A nanobody against a MazG nucleotide pyrophosphohydrolase domain

The surface this nanobody covered was built from helices and a neighboring loop, with charged side chains set among aliphatic and aromatic ones. It belongs to a Eubacteriales protein containing a putative catalytic core domain of the NTP pyrophosphohydrolase MazG.

Target sequence: MDIKAYEDFLQIVDSIAGSEMSFRYEVERERGYQIVKSAINEAKELGGFGERRIALENLLDILSEVGLFLSIEQINIADRAFGIPKNMNEEILIDYYKKNLVKN

Starting nanobody: QVQLQESGGGLVQAGGSLRLSCTASGRTFGIRTMGWFRQAPGKDREFVAAITWRLDLTDNAGSVKGRFTISRDNAKNTVYLQMNSLKPEDTAVYYCAAGGSGLTREEEYFDYWGQGTQVTVSS

Every structure and outcome here came from a prediction model, and none was confirmed by experiment. Residues are numbered sequentially along each chain, with no antibody numbering scheme.

In the starting design, which served as the first lead, the binder's Arg32 in CDR1 and Arg54 in CDR2 formed salt bridges with target Asp61. Binder Thr52 and Leu55 met target Glu65, while CDR3 lay against target Tyr25 and Tyr96.

The first design carried R54K in CDR2, and our model suggested that it left recognition of the target about the same. Lysine kept the salt bridge with target Asp61 and traded packing on Ile62 for contacts with Glu65. Either positive side chain seemed adequate in this setting, and the lead kept its arginine.

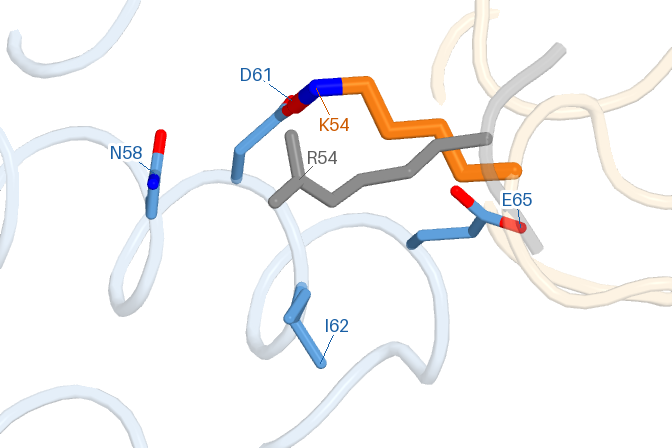
R54K beside target Asn58, Asp61, Ile62 and Glu65, with the old side chain gray, the new one orange and target residues blue. These views use one predicted model apiece and draw its polar contacts as dashes; a bond that most other predictions lack is treated as absent in the text.

With R105M in CDR3, the predicted interface was roughly equal to that of the current lead. The arginine had only grazed target Tyr25, and methionine found no steady partner, so there was apparently little to lose. The edit was not kept.

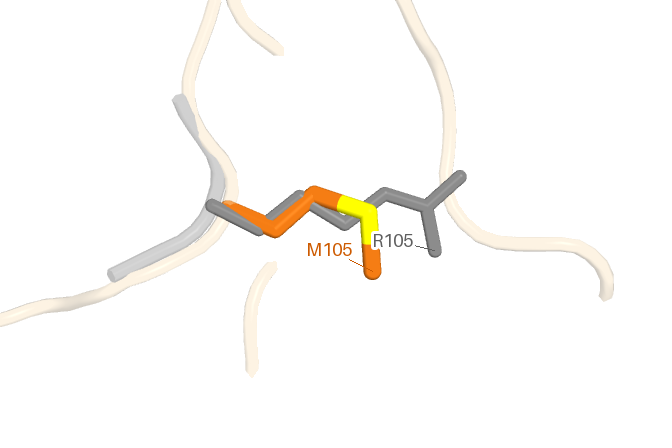
R105M, with the old binder laid onto the new pose and no target residue close enough to draw.

The short version for T52S in CDR2: worse predicted binding. Binder Thr52 had both hydrogen bonded to target Glu65 and packed against it, and with serine the model could not place the nanobody reliably. Serine retains the hydroxyl, so threonine's methyl group may have supplied packing or kept that hydroxyl aimed at the carboxylate.

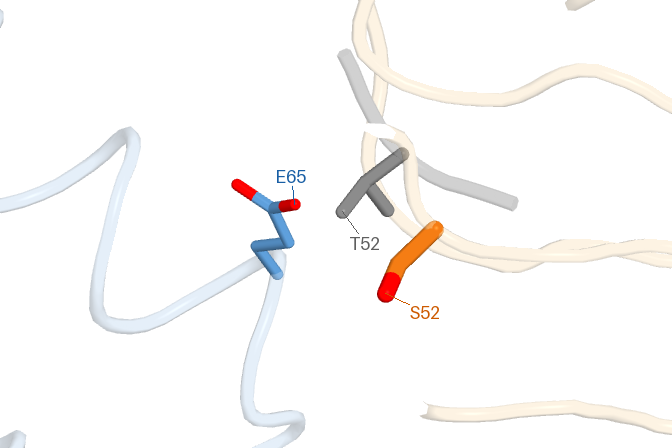
T52S beside target Glu65.

The variant combining L55R in CDR2 with R105I in CDR3 was predicted to bind worse. Binder Leu55 had rested on target Glu65 and shared a backbone hydrogen bond with it, whereas binder Arg105 was peripheral. That made the leucine the likelier loss, but the new complex was uncertain and this design could not separate the edits.

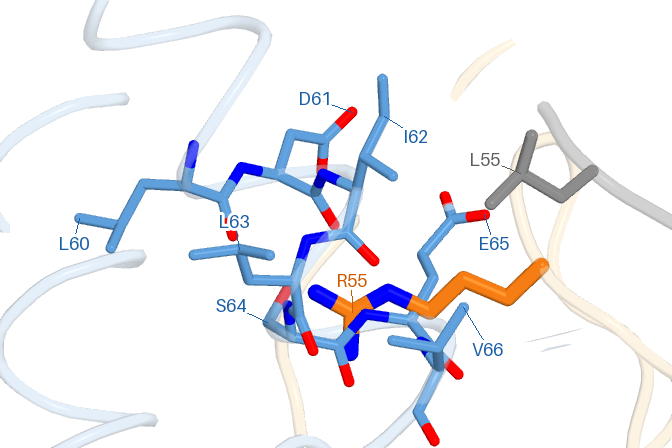
L55R, with the variant laid onto the earlier design's pose near target residues Leu60 through Val66.

Next came Y109E in CDR3, which our model suggested greatly enhanced recognition. The tyrosine had merely brushed target Asn100, while glutamate formed a salt bridge with Arg24 in the target's loop. The nanobody also shifted, bringing its Phe29 onto target Leu93 and its Arg32 onto target Ser64 and Glu65, and giving up some CDR2 and CDR3 packing. Turning a nearly idle residue into a charge partner plausibly anchored the new pose. This design became the current lead.

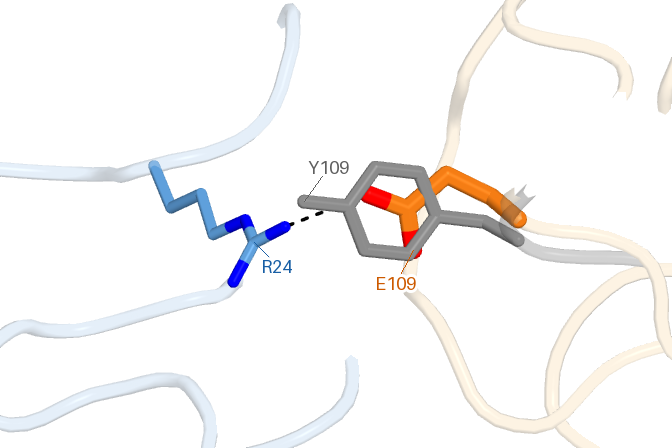
Y109E beside target Arg24, with the old binder laid onto the new pose.

For S101V in CDR3, the computed interface was worse than that of the current lead. Serine had sat against target Tyr25, and valine lay on Tyr96 instead. Hydrogen bonds appeared from binder Arg32 to target Ser64 and from binder Gly102 to target Tyr96, so the contacts did not readily explain the decline.

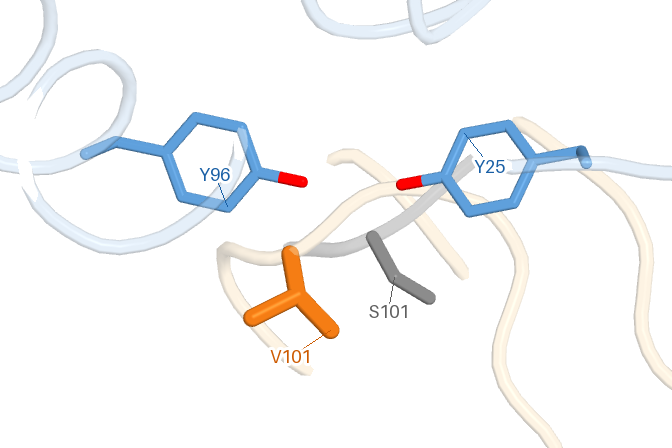
S101V with target Tyr25 and Tyr96.

In short, G102D in CDR3 meant far worse predicted binding. The glycine had lightly touched target Tyr25, Glu65 and Tyr96, and the aspartate variant had no dependable docking arrangement. A side chain here may have crowded the interface, restricted the loop's backbone or put negative charge too near target Glu65.

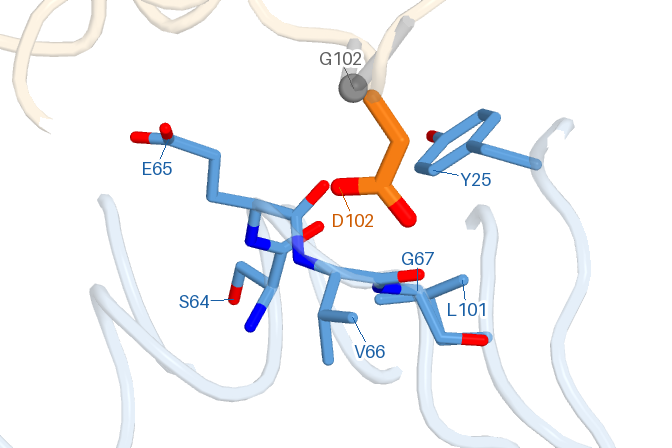
G102D, with the variant laid onto the earlier design's pose near target Tyr25, Ser64, Glu65 and Val66.

The L55R variant, this time with no accompanying edit, was expected to bind far worse. In the current lead, binder Leu55 nestled against target Ile35, Glu65 and Val66. With arginine the model found no convincing complex. Although a glutamate was nearby, this largely nonpolar patch probably made a poor home for a long, charged side chain.

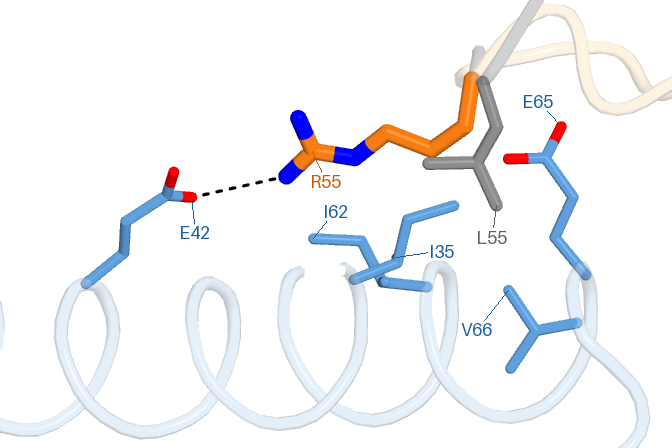
L55R among target Ile35, Glu42, Ile62, Glu65 and Val66.

Another design paired R32I in CDR1 with G102S in CDR3, and our model suggested that it severely hindered recognition. Binder Arg32 had bridged to target Asp61 while lying along Ser64, Glu65 and Tyr96. Isoleucine cannot make that salt bridge, and serine adds bulk where glycine had none. Either could have mattered, and the pose was too uncertain to say more.

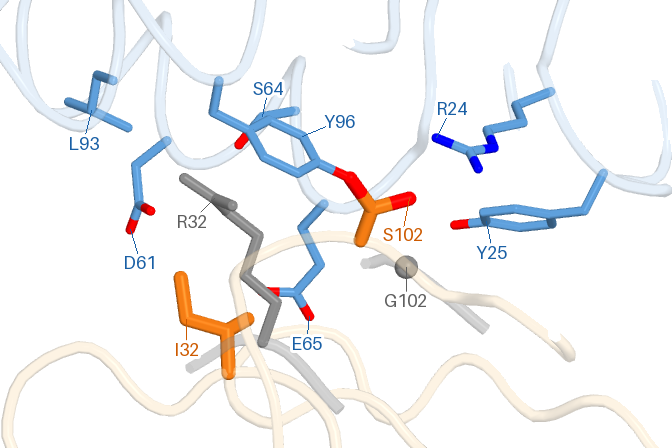
R32I and G102S with target Arg24, Tyr25, Asp61, Ser64, Glu65 and Tyr96.

With R54K and L57W together in CDR2, the modelled interface fell below that of the current lead. Lysine held on to target Asp61 but again lost Ile62. Tryptophan spread across target Val27, Arg31, Ile35 and Val66, where leucine had met only Arg31. The broader contact did not make a better design, though neither edit could be blamed alone.

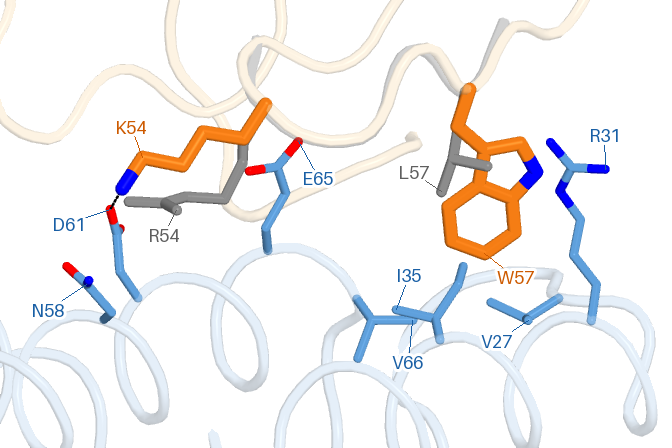
R54K and L57W with target Val27, Arg31, Ile35, Asp61, Glu65 and Val66.

The short version for L57D in CDR2: much weaker predicted binding. Aspartate might have paired with target Arg31, against which the leucine had packed, but no trustworthy pose emerged. An arginine offers a hydrocarbon stem as well as a charged tip, and nonpolar contact may have been what counted here.

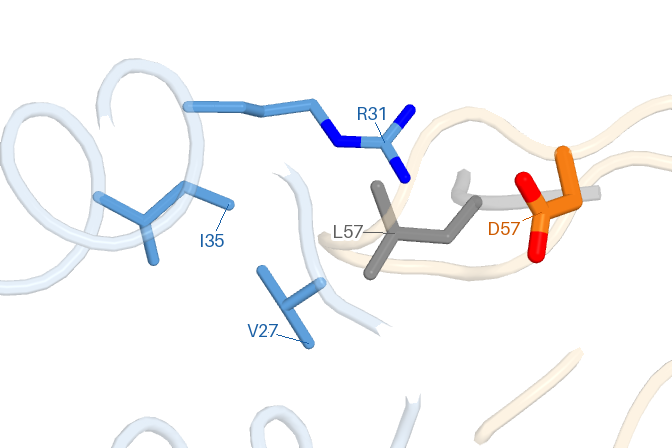
L57D near target Val27, Arg31 and Ile35.

The variant with R32K in CDR1 and R54K in CDR2 was computed to bind far worse. Both lysines still formed salt bridges with target Asp61, but binder position 32 lost its packing on target Tyr96, and position 54 its packing on target Ile62. Charge alone seemed insufficient, perhaps because arginine's flat guanidinium group offers more reach and surface. The earlier tolerance of R54K pointed toward position 32, although that result came from a different pose.

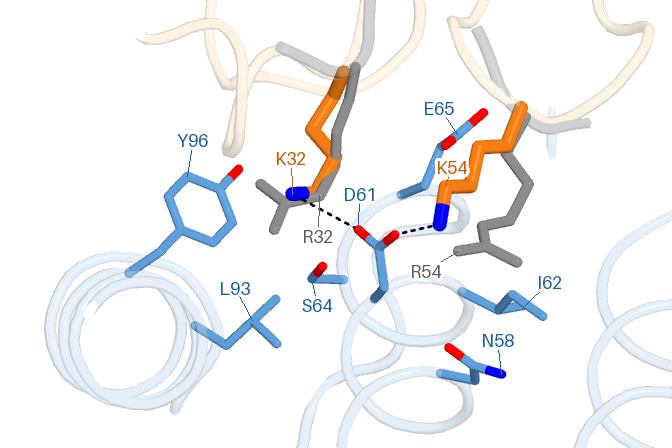
R32K and R54K with target Asp61, Ile62, Ser64, Glu65 and Tyr96.

Our model suggested that T52I in CDR2 strongly hindered recognition. Isoleucine is branched like threonine but lacks the hydroxyl that had bonded to target Glu65, and the nanobody's placement became unreliable. Together with the serine result, this implied that the position needed both threonine's hydroxyl and its compact, branched shape.

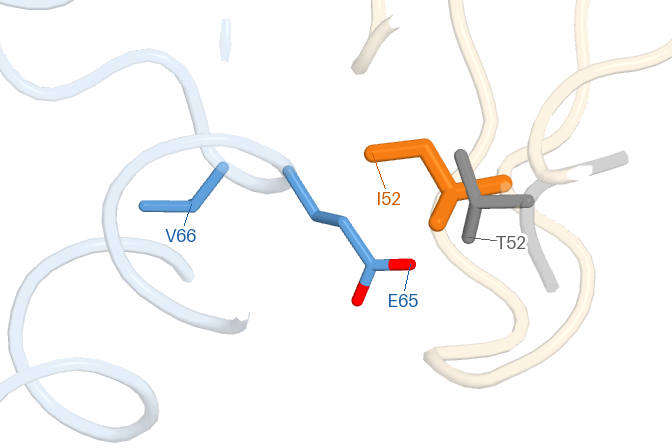
T52I beside target Glu65 and Val66.

For L55F in CDR2, the predicted interface was far better than that of the current lead. Phenylalanine kept the contacts with target Ile35 and Glu65, reached Ile62 in place of Val66, and added a backbone hydrogen bond to Arg31. The pose shifted, so that binder Leu57 gained target Glu28 and Val66, and binder Thr58 made a backbone hydrogen bond to Glu28. CDR1 lost its packing on target Ser64, Ile92 and Leu93. The ring probably filled the nonpolar patch more fully and seated CDR2 better. This became the current lead, carrying Y109E and L55F.

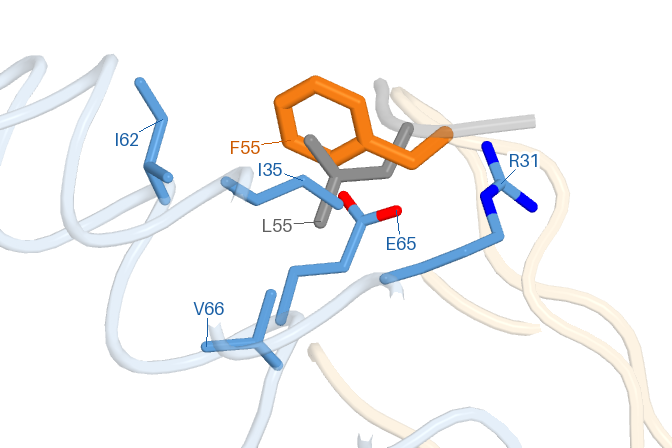
L55F among target Arg31, Ile35, Ile62, Glu65 and Val66.

Put briefly, F55S at the same position gave far worse predicted binding. Serine preserved the backbone hydrogen bonds, still touched target Ile35 and even added a hydrogen bond to Glu65, but it no longer reached Ile62. Binder Arg54 also lost target Ile62, and binder Thr52 lost its hydrogen bond to target Glu65. A new polar contact apparently could not replace the ring's bulk.

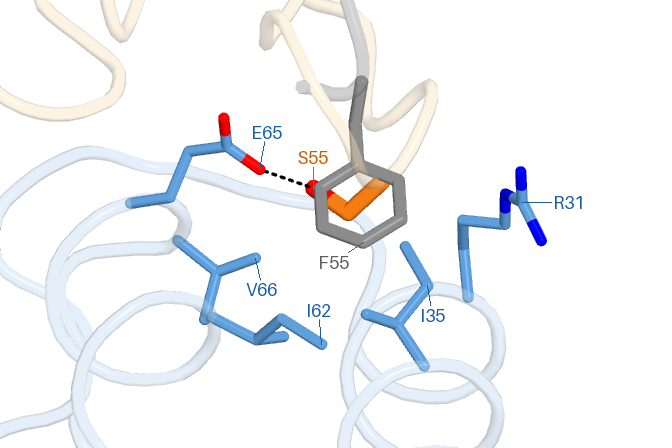
F55S among target Arg31, Ile35, Ile62, Glu65 and Val66.

The variant joining W53H in CDR2 with S101V in CDR3 was predicted to bind better. Tryptophan had hardly met target Glu65, whereas the smaller, polar histidine hydrogen bonded to Asp61. Valine gave up serine's hydrogen bond to target Ser64 but stayed on Tyr96, which gained a backbone hydrogen bond from binder Gly102. S101V had been unfavorable alone in an earlier pose, so the gain could have come from histidine, from valine's changed surroundings or from both. Both edits entered the current lead.

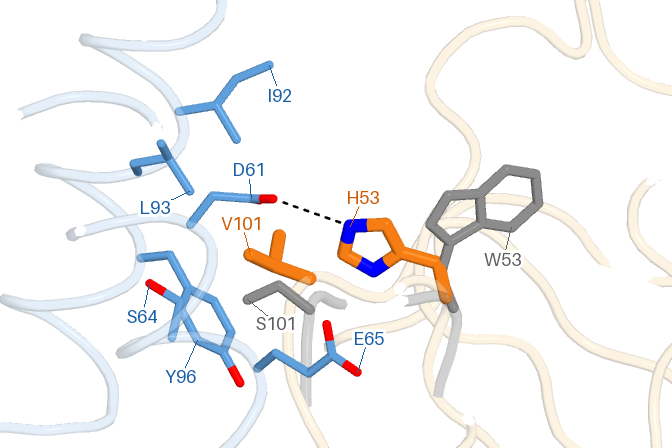
W53H and S101V with target Asp61, Ser64, Glu65, Ile92, Leu93 and Tyr96.

Our model suggested that R32A in CDR1 combined with L57I in CDR2 greatly hindered recognition. Alanine lost the arginine's salt bridge with target Asp61 and its hydrogen bond to Asn89. Isoleucine touched only target Val66, where leucine had also covered Glu28, Arg31, Ile35 and Glu65. Hydrogen bonds from binder Thr58, Leu103 and Glu109 disappeared too. Both edited positions lost contacts, so either could have driven the decline, and the lead stayed as it was.

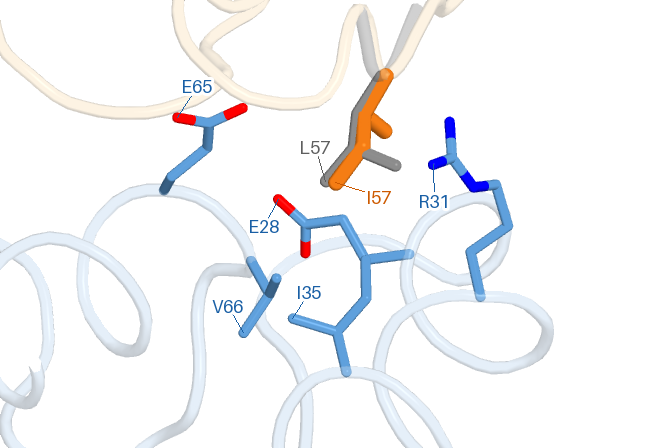
L57I with target Glu28, Arg31, Ile35, Glu65 and Val66.

The best design overall carried W53H, L55F, S101V and Y109E. Its interface was modelled with confidence, and its predicted binding was far better than that of the starting nanobody.

Final nanobody: QVQLQESGGGLVQAGGSLRLSCTASGRTFGIRTMGWFRQAPGKDREFVAAITHRFDLTDNAGSVKGRFTISRDNAKNTVYLQMNSLKPEDTAVYYCAAGGVGLTREEEEFDYWGQGTQVTVSS

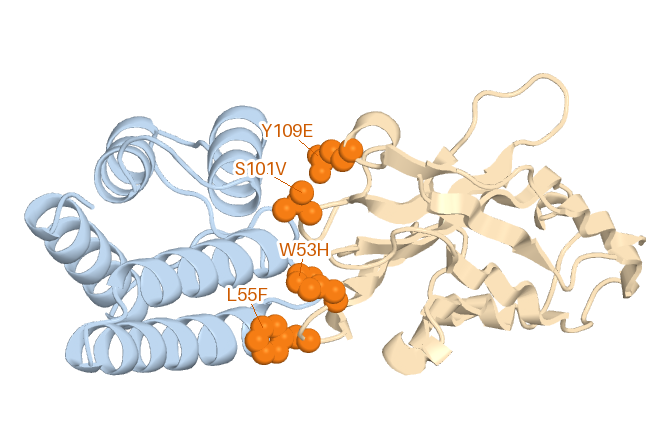
The whole final complex, with the target pale blue, the binder pale orange and side chains that differ from the start as orange spheres.

Against this target, the predictions favored a binder that surrounds target Asp61 and Glu65 with well-fitted polar groups. That meant arginines at binder positions 32 and 54 for the aspartate, and threonine at 52 for the glutamate. They also favored phenylalanine at binder position 55 against target Ile35 and Ile62, leucine at 57 beside it, and glutamate at 109 to pair with target Arg24. Binder His53 and Val101 were supported only as a pair.

The predictions argued against charged or small polar side chains at binder position 55, aspartate at 57 or 102, and even close relatives of threonine at 52. Every design that replaced binder Arg32 fared far worse, though always alongside another edit. On this surface, preserving a charge or adding a contact was not enough in itself, and the shape of the side chain appeared to matter as well.